Target, a NIPSNAP protein from Pseudomonadota: MSNSLWIHYARPRPHWYRLSETERREKQARWDQLAKQAIQAGAARIGVYHIRGQHDFQTVELWHFPDAEAAFAHWANLTAAAYNEWFAFSNNIGLPLENSAYEHAGS

Starting binder, a nanobody of 125 residues: QVQLVESGGGLVQAGGSLRLACIASGRTPVLDLMAWFRQAPGKEREFVAAIEKFGGSKYYGESVKGRFTISRDNAKNTVYLQMNRLKPEDTAVYFCAADLVASPLRGQPDVYDFWGQGTQVTVSS

Structure prediction before any mutation:
Amino acid sequence: MSNSLWIHYARPRPHWYRLSETERREKQARWDQLAKQAIQAGAARIGVYHIRGQHDFQTVELWHFPDAEAAFAHWANLTAAAYNEWFAFSNNIGLPLENSAYEHAGS
Amino acid sequence: QVQLVESGGGLVQAGGSLRLACIASGRTPVLDLMAWFRQAPGKEREFVAAIEKFGGSKYYGESVKGRFTISRDNAKNTVYLQMNRLKPEDTAVYFCAADLVASPLRGQPDVYDFWGQGTQVTVSS
Repeated sequence: MSNSLWIHYARPRPHWYRLSETERREKQARWDQLAKQAIQAGAARIGVYHIRGQHDFQTVELWHFPDAEAAFAHWANLTAAAYNEWFAFSNNIGLPLENSAYEHAGS
Repeated sequence: QVQLVESGGGLVQAGGSLRLACIASGRTPVLDLMAWFRQAPGKEREFVAAIEKFGGSKYYGESVKGRFTISRDNAKNTVYLQMNRLKPEDTAVYFCAADLVASPLRGQPDVYDFWGQGTQVTVSS
């Protein structure tokens, strides 16, 4: 099984901080449920970190997904749940370096 | 299926100490969040402490802060609650809880998908 890496950088947008604590918790609950669904479907969250050495984002999450399609589906689900309204984010999907596209078998 | 089993409860005099353990067994996914709740008779379940797998961040309810310490042994899938300077008000059934995802909502019982059966702690005056 090929594991795809998902790198999720995030920073709350300024208006996130204007929400009440209750409102922030309700929105977070929606995204937490999506994370649980992804994990139940085979994803693994490897770690969550505060970032040093860059200024665009505050945190990074590292995940493994069964394949790139699963990572993209999680990304789409977050967007459909309005995550991008409250958080600026960037995602990268890493594929294993053992890519058969360059394996030419001269045999 | 995750199974959580608590141990270490019992009777102790006020001012004493107890150490609770909760072992996660079965075919378990990674449990990113593990916590302790307690419930006294006739009261709602109260958040006691939580610990995250990544970063080791620890969180405590206001009534136990400074007296209780949560820790975990990831190799054994075990979380501990060291309870010092116990008071009669700490008398309750203590429940271990766990979830797949660490959440800022860690103080709410509804966040946790997995629960132990509870262990009784009784603090006599």

The site had a helical part, made of target E21, R24, R25, Q28, A29, D32, A35, K36, I39 and Q40, and a strand part, made of R45, I46, G47 and V48. Residues are numbered sequentially along each chain, without an antibody numbering scheme.

All structures and binding effects here came from a model, with nothing measured in the laboratory. Each design was compared with the reference, the best design up to that point. The first reference was the starting nanobody, which could not be placed on the target with confidence.

## Design 1: proline at 101

With V101->P in the binder's CDR3, predicted affinity was lower. Proline restricts the backbone and removes an amide hydrogen, but neither version had a reliable pose, so no particular contact could explain the drop.

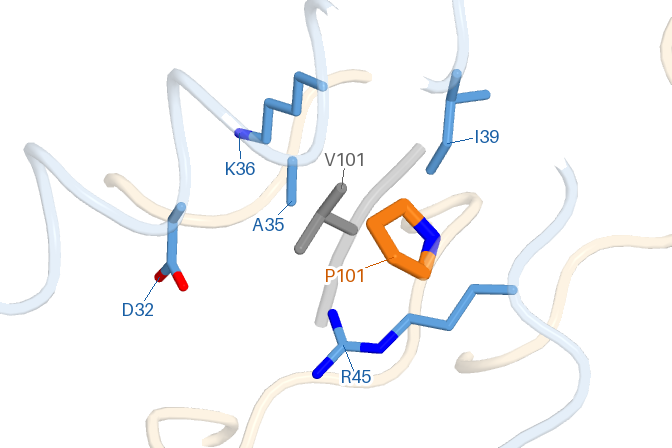
Binder V101->P near target D32, A35, K36, I39 and R45, with the old side chain gray, the new one orange and target residues blue. Each close-up shows one of several predicted models, with close polar atoms joined by dashes; the text counts only contacts that most of the models share.

## Design 2: serine at 105

L105->S scored about level with the reference, which was kept. A hydrophobic CDR3 side chain became small and polar, yet the binder's placement remained uncertain, so the comparison said little about what this position needed.

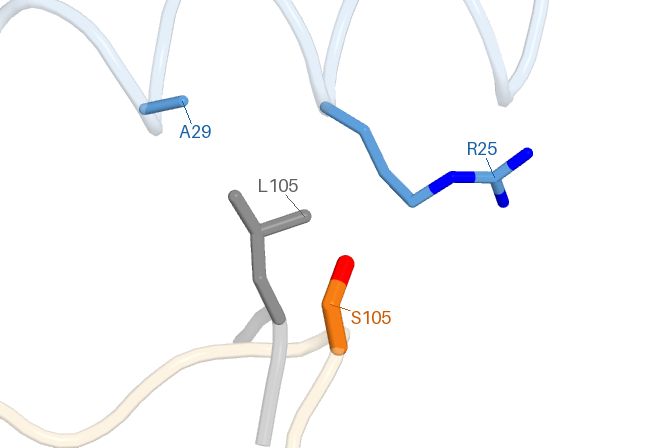
Binder L105->S with target R25 and A29.

## Design 3: glutamate at 32

D32->E, in the binder's CDR1, was predicted to bind far more tightly and became the reference. The complex now had a confident pose, in which binder E32 formed a salt bridge with target R45. Glutamate carries the same charge as aspartate on a side chain one methylene longer, and that extra reach probably let it meet the arginine.

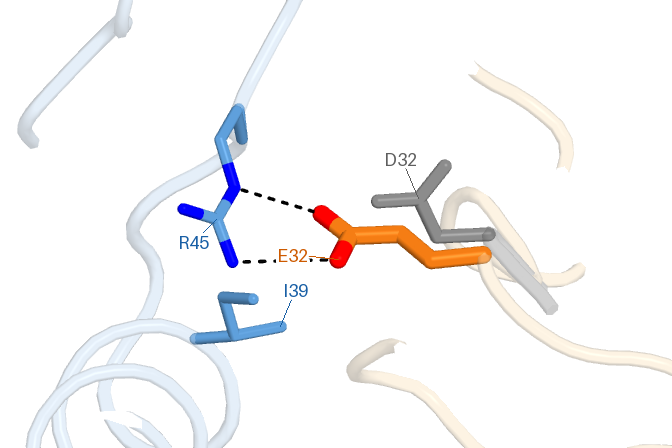
Binder D32->E beside target I39 and R45.

## Design 4: three positions in CDR3

The modelled interface deteriorated sharply with L100->R/P104->E/D113->N. In the reference, binder L100 lay against target I39, P104 rested on target R25 and Q28, and D113 paired with target K36. The substitutions put charges at two packing positions and neutralized a salt bridge partner. No dependable pose remained, and the damage could not be divided among the three.

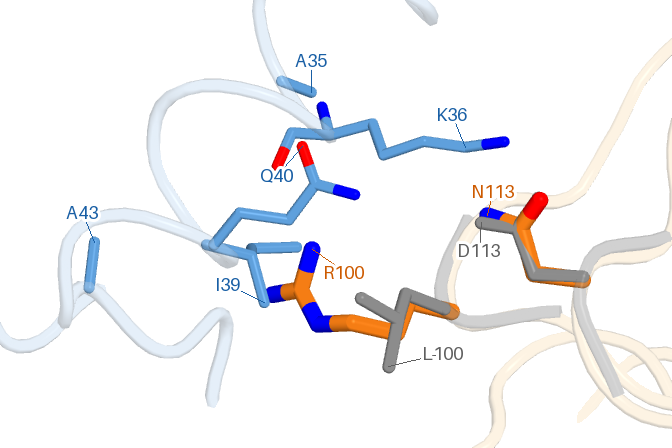
Binder D113->N and L100->R, laid onto the earlier design's pose, with target A35, K36, I39, Q40 and A43.

## Design 5: tyrosine at 54

F54->Y scored below the reference. Binder F54, in CDR2, had lain along the target strand from R45 to V48. Tyrosine still packed against G47 and V48, but met R45 and I46 through hydrogen bonds to their backbone. Those bonds apparently did not repay the altered packing and the cost of taking a hydroxyl out of water.

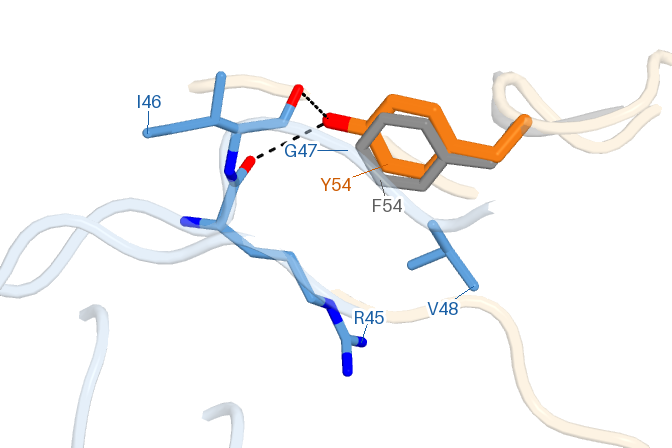
Binder F54->Y against target R45, I46, G47 and V48.

## Design 6: valine at 34

Predicted affinity was essentially unchanged by M34->V, and the substitution was not carried forward. Neither side chain at this CDR1 position made lasting contact with the target, consistent with a residue lying outside the interface.

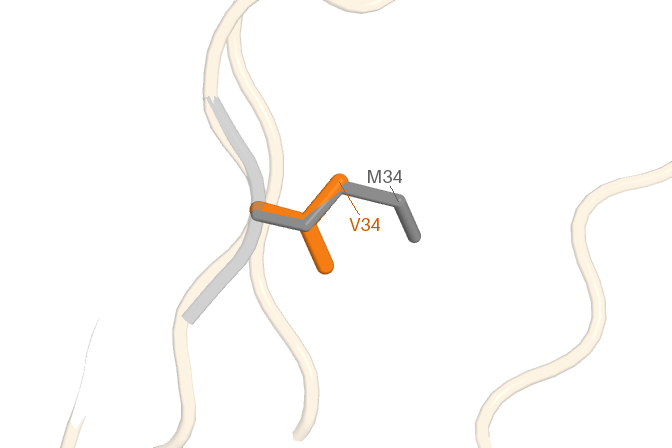
Binder M34->V, with no target residue close enough to be drawn.

## Design 7: isoleucine at 54

F54->I was predicted to bind much more weakly. The phenyl ring had covered target R45 through V48, and with isoleucine the model could no longer place the binder reliably. Both residues are hydrophobic, so shape probably mattered: a short, branched side chain cannot spread along a strand as a flat ring does.

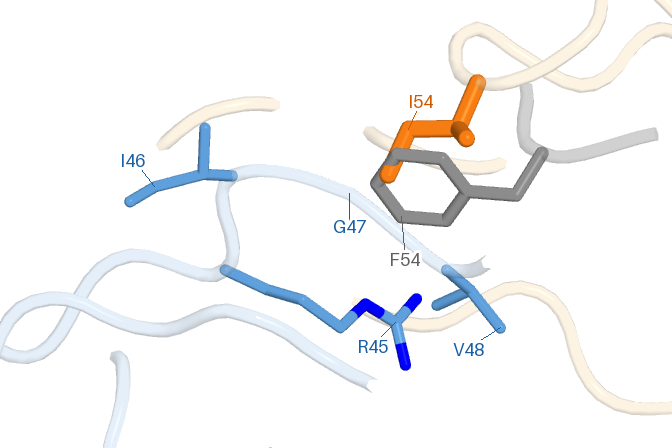
Binder F54->I with target R45, I46, G47 and V48.

## Design 8: proline at 100

L100->P scored far below the reference. Binder L100 had made a hydrophobic contact with target I39, whereas the proline design had no trustworthy pose. Proline has less reach than leucine and also constrains the CDR3 backbone, and either could have contributed.

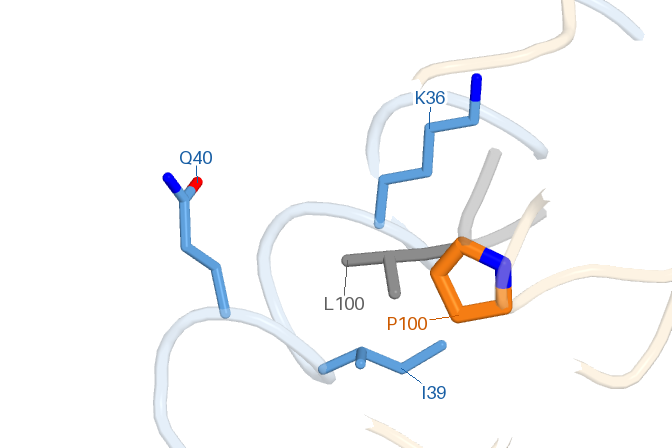
Binder L100->P near target K36, I39 and Q40.

## Design 9: isoleucine at 30

The modelled interface improved with V30->I, which joined binder E32 in the new reference. Valine at this CDR1 position had no persistent contact with the target, while isoleucine packed against target I46. One more carbon seems to have been enough to reach a hydrophobic neighbor on the strand.

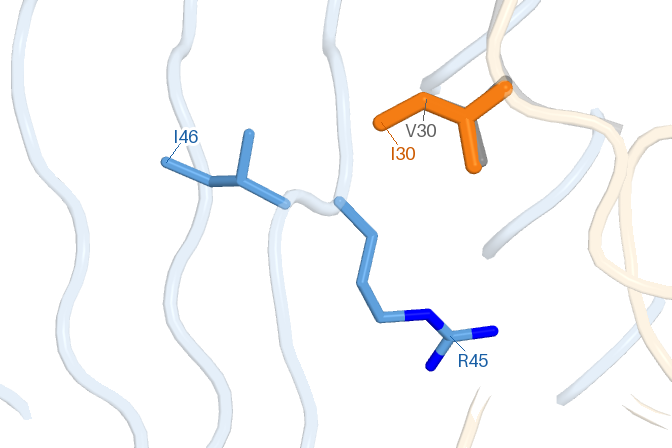
Binder V30->I beside target R45 and I46.

## Design 10: proline at 101 in a new background

V101->P, now made alongside binder E32 and I30, gave much lower predicted affinity. Valine had nestled against target D32, A35 and K36 on the helix, and with proline the pose became uncertain. Proline had also fared poorly here in design 1, suggesting that the loop needed valine's shape, its backbone freedom, or both.

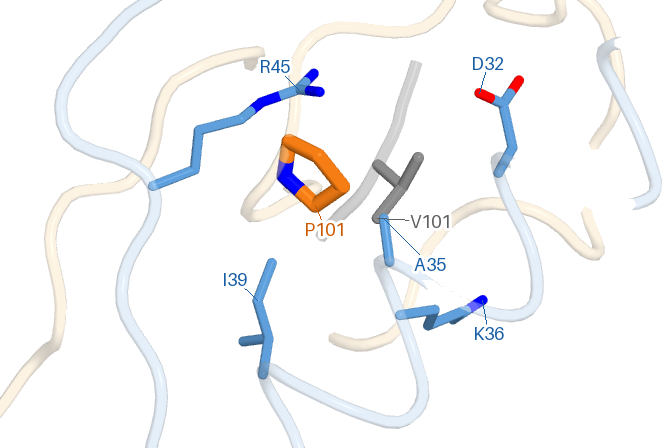
Binder V101->P with target D32, A35, K36, I39 and R45.

## Design 11: positions 32, 99 and 100

E32->P/D99->N/L100->D was predicted to bind far more weakly. Binder E32 and D99 had formed salt bridges with target R45 and K36 respectively, and both lost their charge. Binder L100, which had packed on target I39, became an acid poorly suited to a hydrophobic partner. The binder no longer had a credible placement, though no single substitution could be blamed.

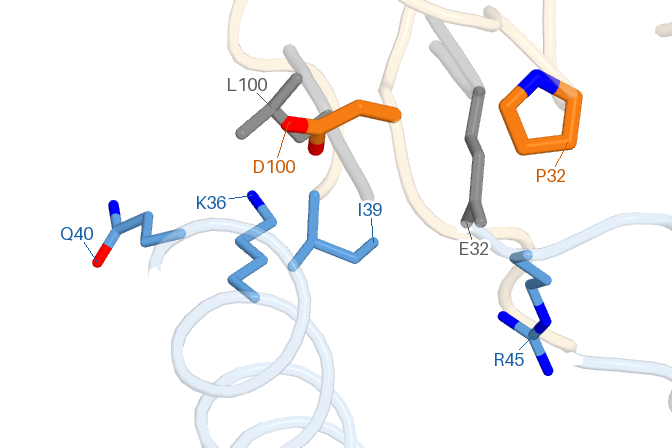
Binder L100->D and E32->P with target K36, I39, Q40 and R45.

## Design 12: positions 54, 104 and 111

For F54->Q/P104->S/V111->L, predicted affinity was lower. Binder Q54 kept the packing on target G47 and V48 and hydrogen bonded to the V48 backbone, but gave up R45 and I46. Binder S104 only grazed target R25, where proline had packed on both R25 and Q28. The contact between binder I30 and target I46 also disappeared.

In return, binder L111 made a backbone hydrogen bond to target K36, which valine had only brushed, and binder S103 gained a hydrogen bond to target D32. Taken together, the new polar contacts seemingly failed to make up for the lost packing.

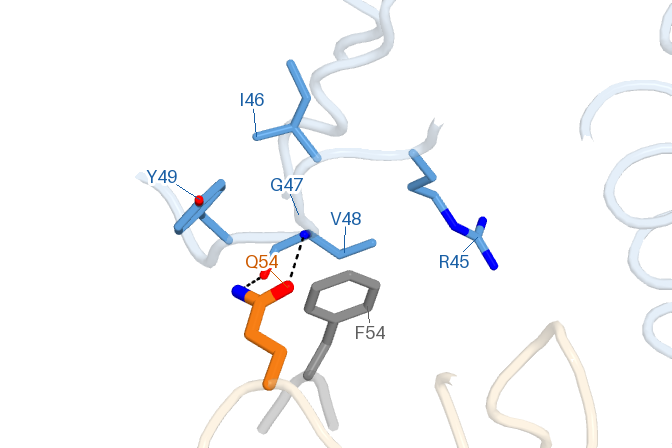
Binder F54->Q with target R45, I46, G47, V48 and Y49.

## Design 13: methionine at 54

F54->M made the modelled interface deteriorate severely. Phenylalanine's contacts with target R45 through V48 gave way to an unresolved pose. Methionine is long and nonpolar but flexible, so this again suggested that hydrophobicity alone could not replace the rigid, flat ring.

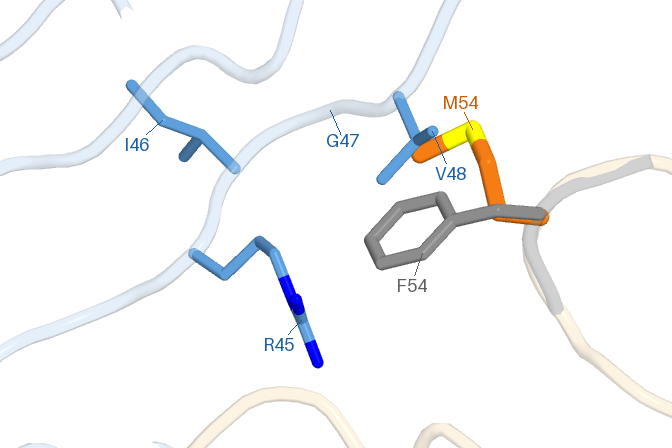
Binder F54->M, laid onto the earlier design's pose, with target R45, I46, G47 and V48.

## Design 14: methionine at 103

S103->M scored far below the reference. Binder S103, in CDR3, had lightly touched target D32, and methionine made similarly faint contact with target D32, Q33 and K36. A larger nonpolar group may be unwelcome among these polar residues, but the contacts did not explain so large a drop.

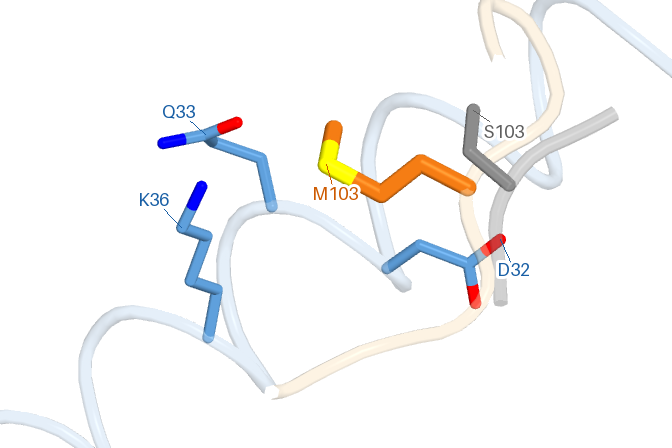
Binder S103->M near target D32, Q33 and K36.

## Design 15: positions 30, 53 and 104

I30->V/K53->W/P104->W was predicted to bind more tightly and became the reference, with binder E32 retained. Binder W104 kept proline's packing on target R25 and Q28, extended it to R24, and hydrogen bonded to Q28. Tryptophan suits such a patch because its broad ring can lie against long polar side chains while its NH serves as a donor.

In CDR2, binder W53 just reached target I46, where lysine had made no stable contact, and the return to V30 gave up the packing on I46. Elsewhere, binder P29, E32 and L100 gained packing on target I39, R45 and Q40 respectively. W104 showed the clearest local gain, but no design isolated its contribution.

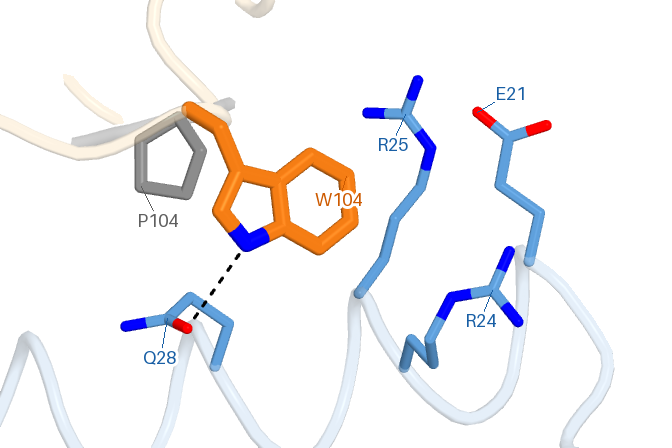
Binder P104->W with target E21, R24, R25 and Q28, the old binder laid onto the new pose.

## Design 16: positions 32, 111 and 113

Predicted affinity fell steeply with E32->D/V111->W/D113->W, and the pose was no longer reliable. Binder E32, which had both packed and paired with target R45, returned to the shorter acid. Two bulky rings also arrived beside target K36, replacing binder V111, with its backbone hydrogen bond, and D113, with its salt bridge. Design 3 suggested that the shortened acid was costly, but the tryptophans may have added to the loss.

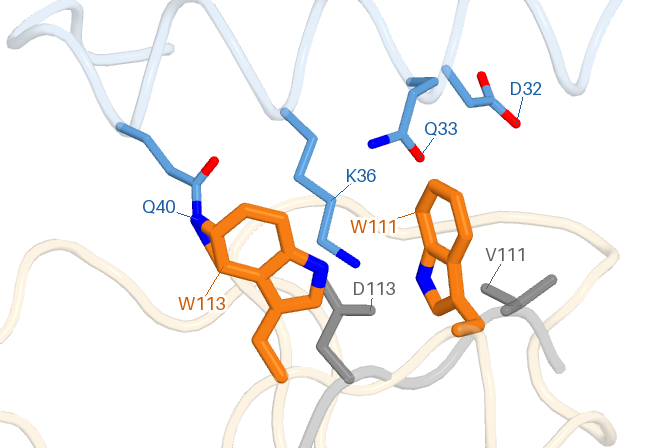
Binder V111->W and D113->W with target D32, Q33, K36 and Q40.

## Design 17: tyrosine at 54 beside W53

F54->Y was predicted to bind more weakly than the tryptophan-bearing reference. Tyrosine hydrogen bonded to the backbone of target R45 and packed on I46 and G47, but lacked phenylalanine's packing on R45 and V48. As in design 5, a polar bond appeared to be a poor exchange for covering the whole strand segment.

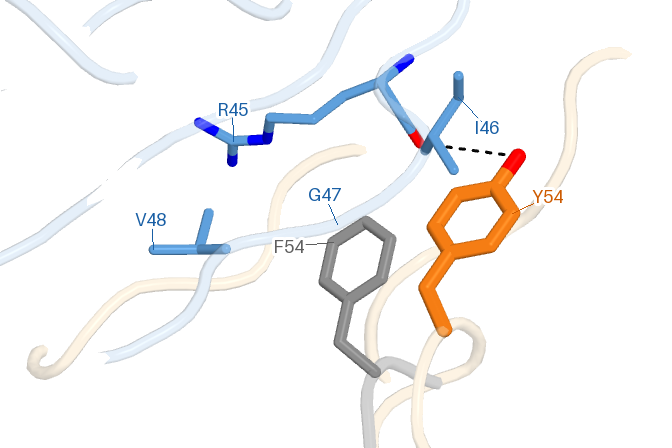
Binder F54->Y alongside target R45, I46, G47 and V48.

## Design 18: positions 54, 100 and 111

F54->P/L100->M/V111->T scored far below the reference. Binder P54 kept only a glancing contact with target I46, and T111 lost the backbone hydrogen bond to target K36, while M100 preserved leucine's packing on target I39 and Q40. Binder A102 gained a backbone hydrogen bond to target R45, and binder P29 lost its contact with target I39. Given the single substitutions at 54, removing the ring was a likely cause, although it was not tested separately here.

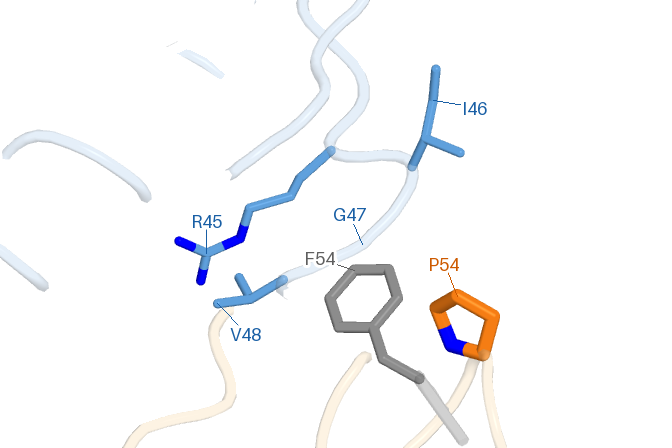
Binder F54->P with target R45, I46, G47 and V48.

## What this target wants

The best overall was design 15, which differed from the start by D32->E/K53->W/P104->W. It had a confident modelled interface and was predicted to bind far more tightly than the starting nanobody.

Final binder: QVQLVESGGGLVQAGGSLRLACIASGRTPVLELMAWFRQAPGKEREFVAAIEWFGGSKYYGESVKGRFTISRDNAKNTVYLQMNRLKPEDTAVYFCAADLVASWLRGQPDVYDFWGQGTQVTVSS

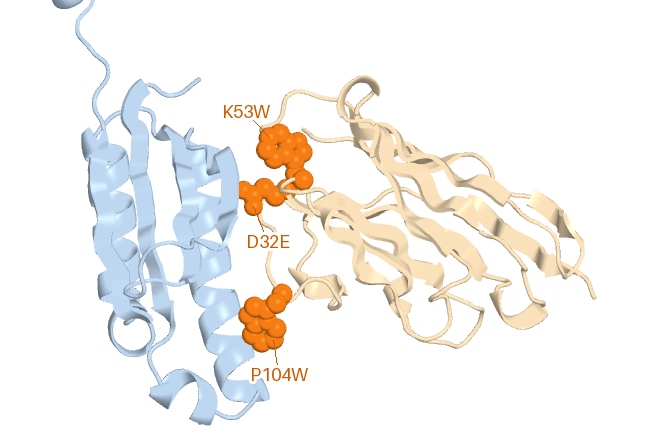
The whole final complex, with the target pale blue, the binder pale orange and the side chains that differ from the start as orange spheres.

On the target strand, the predictions favored an acid long enough to reach R45, supplied by binder E32, and a flat, nonpolar ring across R45 to V48, supplied by binder F54. Isoleucine at binder position 30 also helped by reaching target I46, although the best design did without it.

On the helical part, the favored design met target K36 with two acids, binder D99 and D113, and a backbone hydrogen bond from V111. Binder P29 and L100 provided nonpolar packing on target I39, with L100 extending to Q40. Binder V101 fitted against target D32, A35 and K36, and the small, polar S103 hydrogen bonded to target D32. Binder W104 and L105 together covered target R24, R25, Q28 and A29. Several of these residues were never varied alone, so their individual worth remained uncertain.

The predictions argued against shortening binder E32, replacing F54 even with tyrosine, putting proline at 100 or 101, or putting methionine at 103. Combinations that removed an acid facing target K36 also fared badly. Overall, the model favored keeping the charge pairs and broadening the packing around them, while designs that traded packing for hydrogen bonds scored lower.